The starting design was an 80-residue helical minibinder modelled against a DUF2384 domain-containing protein from Alphaproteobacteria, with its first and third helices laid across a mostly helical face of the target. No experiments were involved; all structures and binding effects are computational predictions.

Target sequence: MFRAVVRLFALWELTDEQASLLVDLPLRTFRRWKAGDLGRIDRDGKARLSNLMGIHKALRVIFSEPARGYRWIKAPNEAFGGRSALEIMLGGELTDLMRVRRYLDAERGSW

Starting design: SVMDYAEEALEVAKFYGDPEMIVESKKFIEVAKKLLASGSEEKEKIVIEESDKLLMVILEDLPNKNKLADKIIEELKKNL

Co-folded model of the target and the binder:
Amino acid sequence: MFRAVVRLFALWELTDEQASLLVDLPLRTFRRWKAGDLGRIDRDGKARLSNLMGIHKALRVIFSEPARGYRWIKAPNEAFGGRSALEIMLGGELTDLMRVRRYLDAERGSW
Amino acid sequence: SVMDYAEEALEVAKFYGDPEMIVESKKFIEVAKKLLASGSEEKEKIVIEESDKLLMVILEDLPNKNKLADKIIEELKKNL
Repeated sequence: MFRAVVRLFALWELTDEQASLLVDLPLRTFRRWKAGDLGRIDRDGKARLSNLMGIHKALRVIFSEPARGYRWIKAPNEAFGGRSALEIMLGGELTDLMRVRRYLDAERGSW
Repeated sequence: SVMDYAEEALEVAKFYGDPEMIVESKKFIEVAKKLLASGSEEKEKIVIEESDKLLMVILEDLPNKNKLADKIIEELKKNL
């Protein structure tokens, strides 16, 4: 799952600094794990990876063109008070990821 | 291990609940096991590279994903 999420971050065109915040790892640790020296993923880390993959899954259902979903994650959004979904997630809490996932799951179910 | 790379695609396909990609990922794993039996560093590199392609096919979830996955598995088989 970690490698899949790293590929997702590349599709979203995130910096390593941004990516490390979303998975709650020190930047040096994130870079080591990205390079293949994967450490032990704890319960919080597994929950973060699951929410990030769930966000991607919802975007793929909502947007027929993948690139539209990747742009959506960075675009200003009225539902987030003019902040992007990415800006919400960069708050660094698991609940920030869950807020974005819950929003997208609701949009998916209303369509 | 190198098999962890091959098995990640199956994990992601199961997370999506994508039965066709589950089948394709299991096929990939079986070919990868045969390739890695030799212990060749070159074959390990090929498994890693092709596993990454398969992972991206599953993540992108494009209409032609089955064709792309089949091509990846056939490319892996060429190295047996």

On binder helix 1, Y5 and E8 lay against target R3, E11 held target M1, and F15 and Y16 covered the target's surface around M53 and K57. On helix 3, D52 paired with target R3 and R7, while L55, M56 and L59 followed the target helix from R3 to L11. Binder E60 and D61 then met target R60, and binder L62 reached target P66.

The first mutant carried L59I. In helix 3, the original leucine rested on target A4, R7 and M53 and shared a backbone hydrogen bond with target H56. The predicted verdict was neutral for binding, and the starting design remained the incumbent. Isoleucine kept all of those partners except M53. Elsewhere, binder Y16 and D18 gained contacts with target R60, while some polar links disappeared, including the salt bridge from binder D52 to target R3. An aliphatic side chain of the same size seemed an adequate substitute.

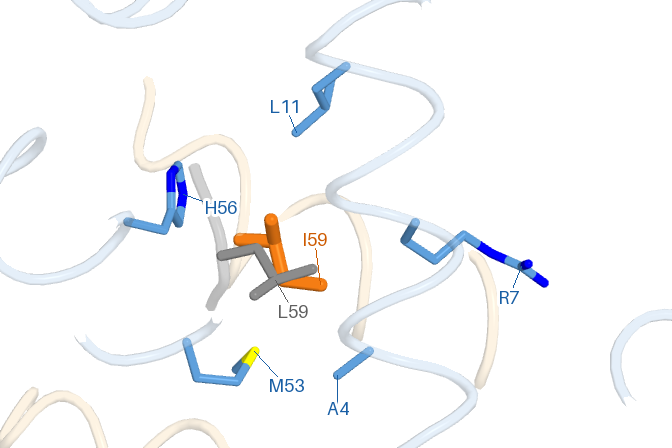
L59I beside target A4, R7, L11, M53 and H56, with the old side chain in gray, the new one in orange and target residues in blue. Only one of the repeated predictions is pictured each time, with dashes for its possible hydrogen bonds; a bond that most other predictions lack is treated as absent in the text.

D52S replaced the helix 3 aspartate that formed salt bridges with target R3 and R7. For binding to the target, the mutation was predicted to be strongly detrimental. The mutant could not be placed reliably, so its contacts were unknown. Serine is short and uncharged, and the likely cost was the loss of charge pairing, particularly with R7, since the previous mutant had tolerated losing the bridge to R3.

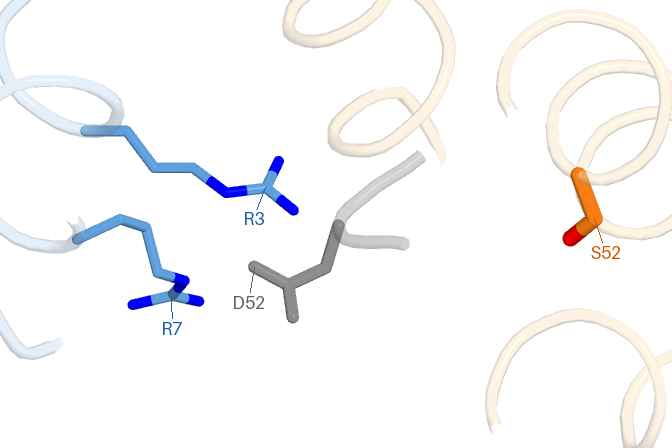
D52S laid onto the incumbent's pose, with target R3 and R7.

D52E and L59Y together lengthened the acid facing target R3 and R7 and put an aromatic ring where leucine met target A4, R7, M53 and H56. The pair greatly weakened predicted binding, and no dependable bound arrangement emerged. Glutamate may have misplaced the charge, or tyrosine may have been too bulky for the site, but the two effects could not be separated.

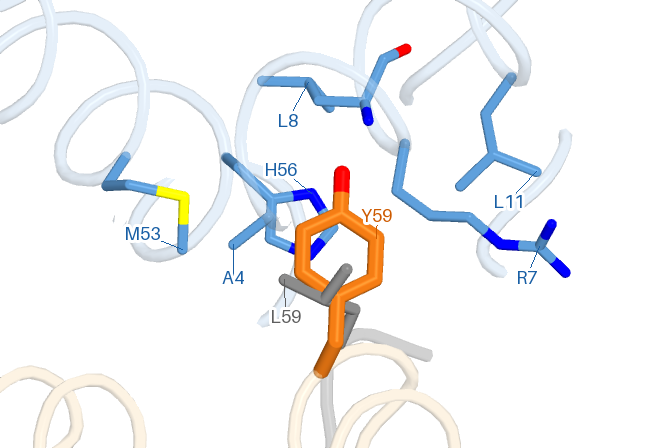
L59Y with target A4, R7, L8, L11, M53 and H56.

The next mutant combined Y5E, M56Y and L62M. Y5 in helix 1 had leaned on target R3, M56 in helix 3 on target R7 and L11, and the loop residue L62 on target P66. The computed verdict was destabilizing for binding. E5 added a salt bridge to R3 and Y56 kept the methionine's partners, but M62 made no lasting contact and binder L59 slipped off target A4. Poorer packing may have outweighed the new charge pair, although no single mutation could be blamed.

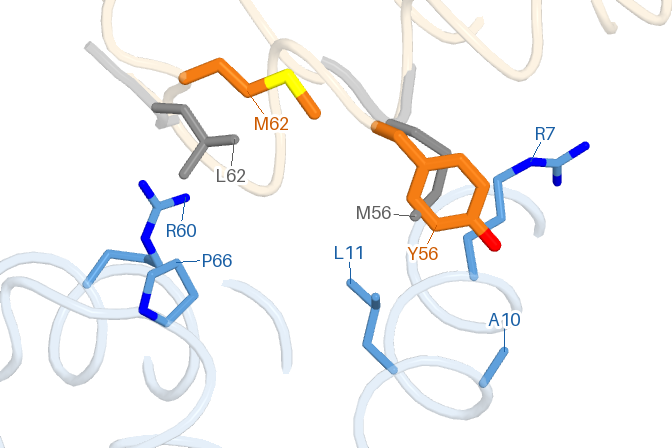
M56Y and L62M with target R7, A10, L11, R60 and P66.

E8R, M56V and D61E were introduced together. E8 in helix 1 had paired with target R3 and hydrogen-bonded to the backbone of target R3 and A4. M56 had covered target R7 and L11, and the loop residue D61 had shared a backbone hydrogen bond with target R60. For modelled binding, the combination was highly detrimental, leaving the binder's position uncertain. Repulsion between the new arginine and target R3 was a plausible cause, though the other mutations may have contributed.

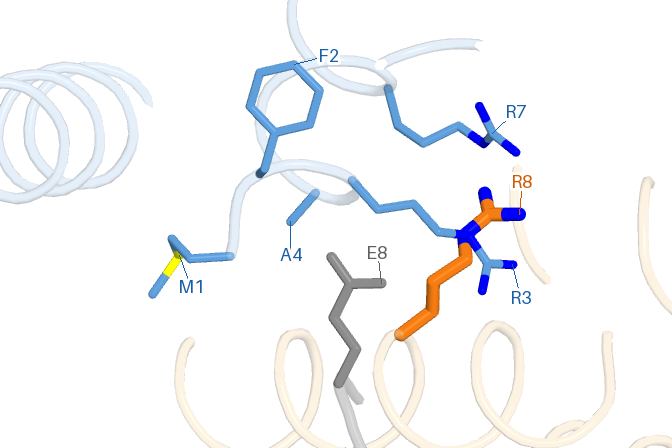
E8R superimposed on the incumbent's pose, with target M1, F2, R3, A4 and R7.

L59N put a polar amide in place of the leucine that touched target A4, R7, M53 and H56. It sharply weakened predicted binding, and no trustworthy complex was obtained. Because isoleucine had been tolerated here, the result suggested a need for nonpolar character. Burying an amide costs it the hydrogen bonds it makes with water, and this patch probably offered little in return.

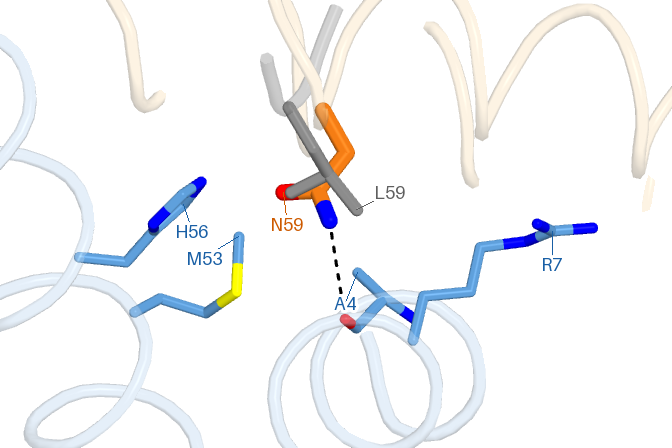
L59N with target A4, R7, M53 and H56.

E8D shortened the helix 1 acid that engaged the side chain of target R3 and the backbone of target R3 and A4. The change was predicted to be stabilizing for binding, and this mutant became the incumbent. D8 retained the packing and salt bridge with R3 but gave up the backbone hydrogen bonds, while binder D4 gained one with R3. Binder Y16, D52 and L59 lost contacts with target M53, R3 and A4, respectively. The shorter acid may have let helix 1 settle more comfortably, but the contacts alone did not explain the gain.

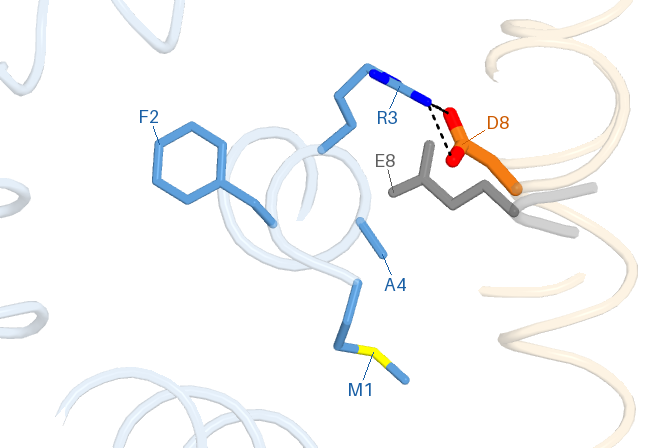
E8D with target M1, F2, R3 and A4.

On that background, F15T removed the helix 1 ring that lay across target M1, M53, G54 and K57. For binding to the target, it was computed to be detrimental. Threonine made only a backbone hydrogen bond with K57, and a restored contact between binder L59 and target A4 did not compensate. The small polar side chain probably left bare a surface that phenylalanine had covered well.

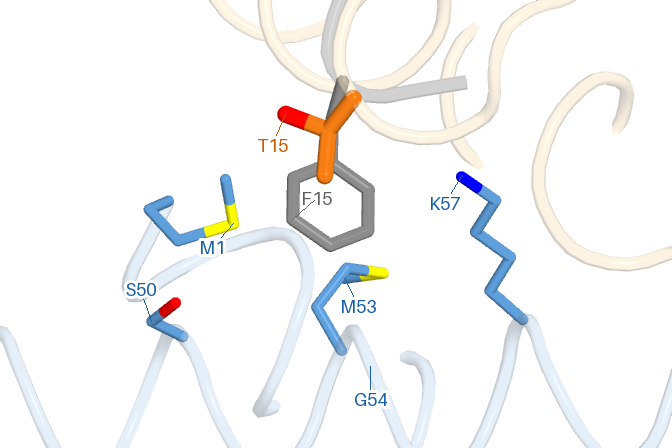
F15T with target M1, S50, M53, G54 and K57.

E60I altered the end of helix 3, where glutamate touched target L11 and shared a backbone hydrogen bond with target R60. The mutation weakened predicted binding. Isoleucine stayed on L11, but the bond with R60 was gone. Contacts on helix 1 also changed, as binder V12 and Y16 engaged target M53, Y16 released target H56, and binder F15 left target K57. An acid may suit the neighborhood of R60 better than additional hydrophobic surface does.

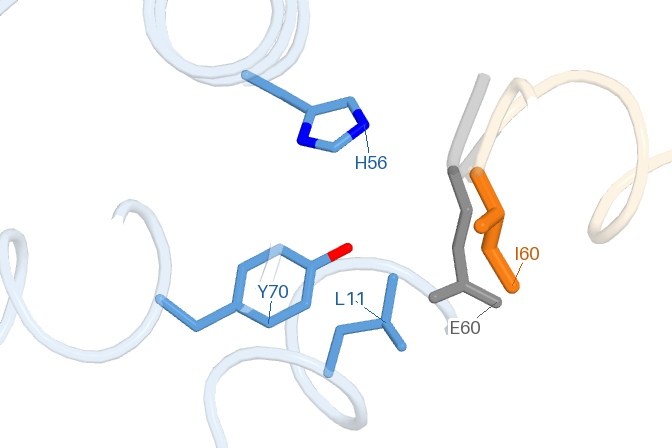
E60I with target L11, H56 and Y70.

E60I was then combined with D61N and K71E. Binder E60 and D61 both had backbone hydrogen bonds with target R60, and E60 also touched target L11, whereas K71 in helix 4 had no persistent target contact. The predicted verdict was strongly destabilizing for binding, with no reliable placement of the binder. The loss exceeded that of E60I alone. Removing both acids near R60 could account for this, although an indirect effect of K71E was not excluded.

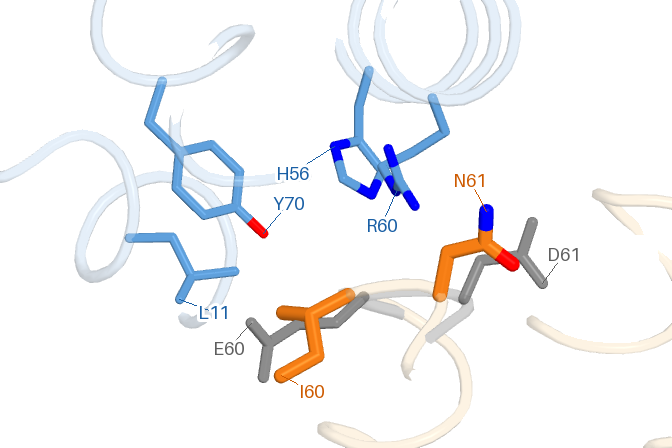
E60I and D61N laid onto the incumbent's pose, with target L11, H56, R60 and Y70.

D4Q exchanged an acid for a longer, neutral amide near the start of helix 1, where D4 shared a backbone hydrogen bond with target R3. For predicted binding, the exchange was detrimental. Q4 did not hold the target, and binder D8 stopped packing against R3. Binder V12 and Y16 gained contacts with target M53, but hydrogen bonds with target H56 and R60 were lost. Negative charge at position 4 may have helped keep R3 in place.

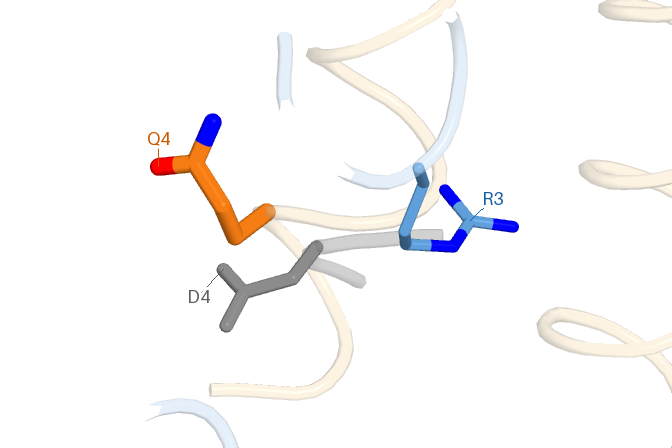
D4Q with target R3.

Another mutant paired D4E, at the same contact with target R3, with E41P, at a helix 3 position that did not engage the target. The pair had essentially no effect on computed binding and was not carried forward. E4 preserved the backbone hydrogen bond, and P41 stayed out of the interface. Since glutamate and glutamine are similar in size, the contrast with D4Q suggested that charge mattered more than length, provided the proline was not masking an effect.

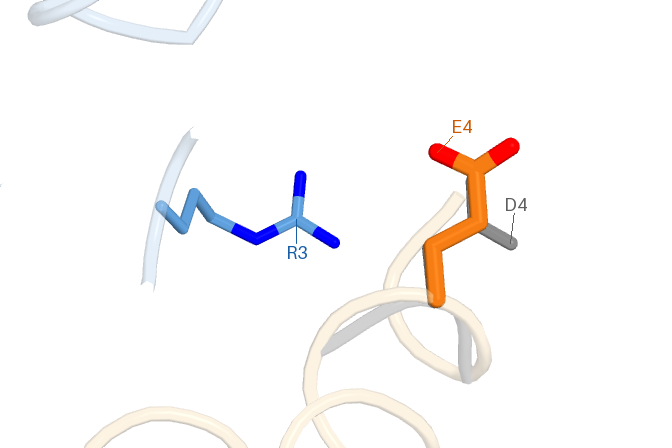
D4E with target R3.

Y16F and L55A trimmed a side chain on each interface helix. In the incumbent, Y16 hydrogen-bonded to target H56 and L55 rested on target A4. The modelled verdict was stabilizing for binding, and both mutations joined E8D in a new incumbent. F16 lay against target H56 and R60, and A55 touched target R7. Binder D8 added packing and a salt bridge with R7, and binder L59 reached target L11. Less bulk may have allowed a closer fit, but neither mutation was tested alone.

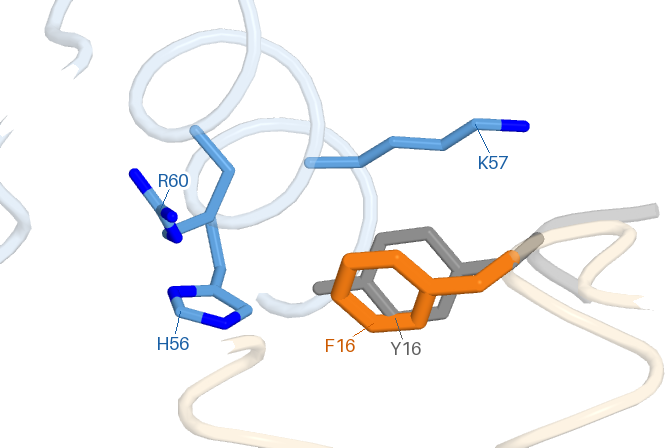
Y16F with target H56, K57 and R60.

D4E, Y5R and L59D came next. Binder D4 and Y5 both contacted target R3, while L59 now sat among target R7, L8, L11, M53 and H56. For binding to the target, this set was predicted to be severely detrimental, and it yielded no credible bound structure. Burying a carboxylate at position 59 was the likeliest cause, in keeping with L59N, though the arginine at position 5 may also have repelled R3.

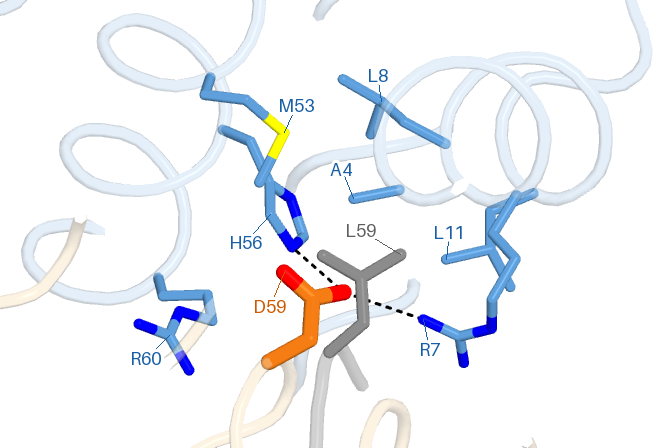
L59D with target A4, R7, L8, L11, M53, H56 and R60.

D4E was also tried with L62G and N66F. D4 had its backbone hydrogen bond with target R3, L62 in the loop touched target P66, and N66 in helix 4 had no regular target partner. The combination improved predicted binding and became the incumbent. E4 kept the bond with R3, G62 only grazed P66, and F66 remained outside the interface, while binder E60 gained packing against P66. Glycine may have let the loop adjust, or phenylalanine may have acted through the binder's own fold, but the contacts did not establish the source of the gain.

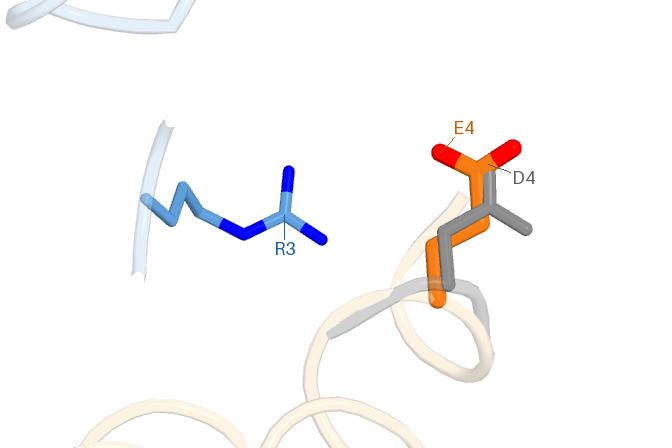
D4E beside target R3.

M56L placed a branched side chain where the helix 3 methionine lay over target R7 and L11. It was predicted to be destabilizing for binding, and the incumbent stood. Leucine touched the same residues, so the contacts offered no explanation. The flexible, unbranched methionine may follow this surface more closely, which would also fit the losses in the mutants containing M56Y and M56V.

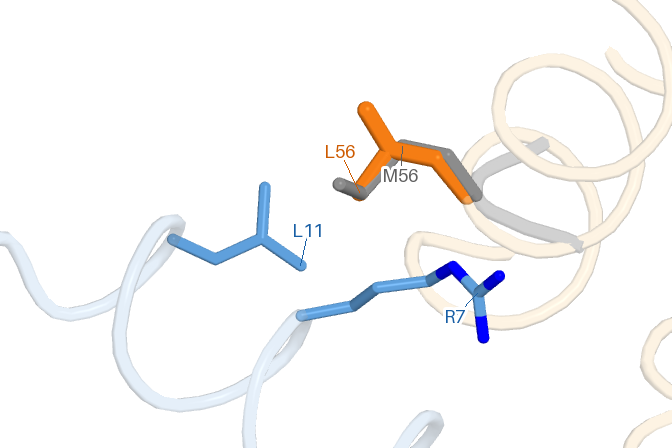
M56L with target R7 and L11.

The best design overall carried D4E, E8D, Y16F, L55A, L62G and N66F. Its predicted binding was far better than that of the starting design, and its interface was modelled with confidence.

Final design: SVMEYAEDALEVAKFFGDPEMIVESKKFIEVAKKLLASGSEEKEKIVIEESDKLAMVILEDGPNKFKLADKIIEELKKNL

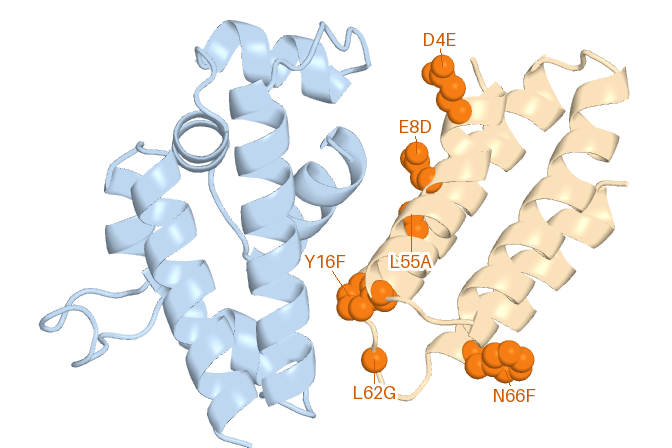
The final complex, with the target in pale blue, the binder in pale orange and side chains that differ from the start as orange spheres.

Taken together, the predictions favored a nonpolar center bordered by acids facing the target's arginines. The center called for an aliphatic residue at binder position 59, where leucine met target R7, L8, L11, M53 and H56, with methionine at 56 over target R7 and L11 and phenylalanine at 15 over target M53 and K57. Phenylalanine at binder position 16 and alanine at 55 were favored as a pair, while glycine at 62 and phenylalanine at 66 were supported only together with D4E. Around this center, the predictions favored an acid at binder position 4 near target R3, aspartates at 8 and 52 for target R3 and R7, and acids at 60 and 61 beside target R60. They argued against polar or charged residues at 59, a small polar residue at 15, leucine at 56 and neutralizing the bordering acids. Less certainly, because the evidence came from combined mutations, they also argued against a bulky ring at 59 and positive charge facing target R3.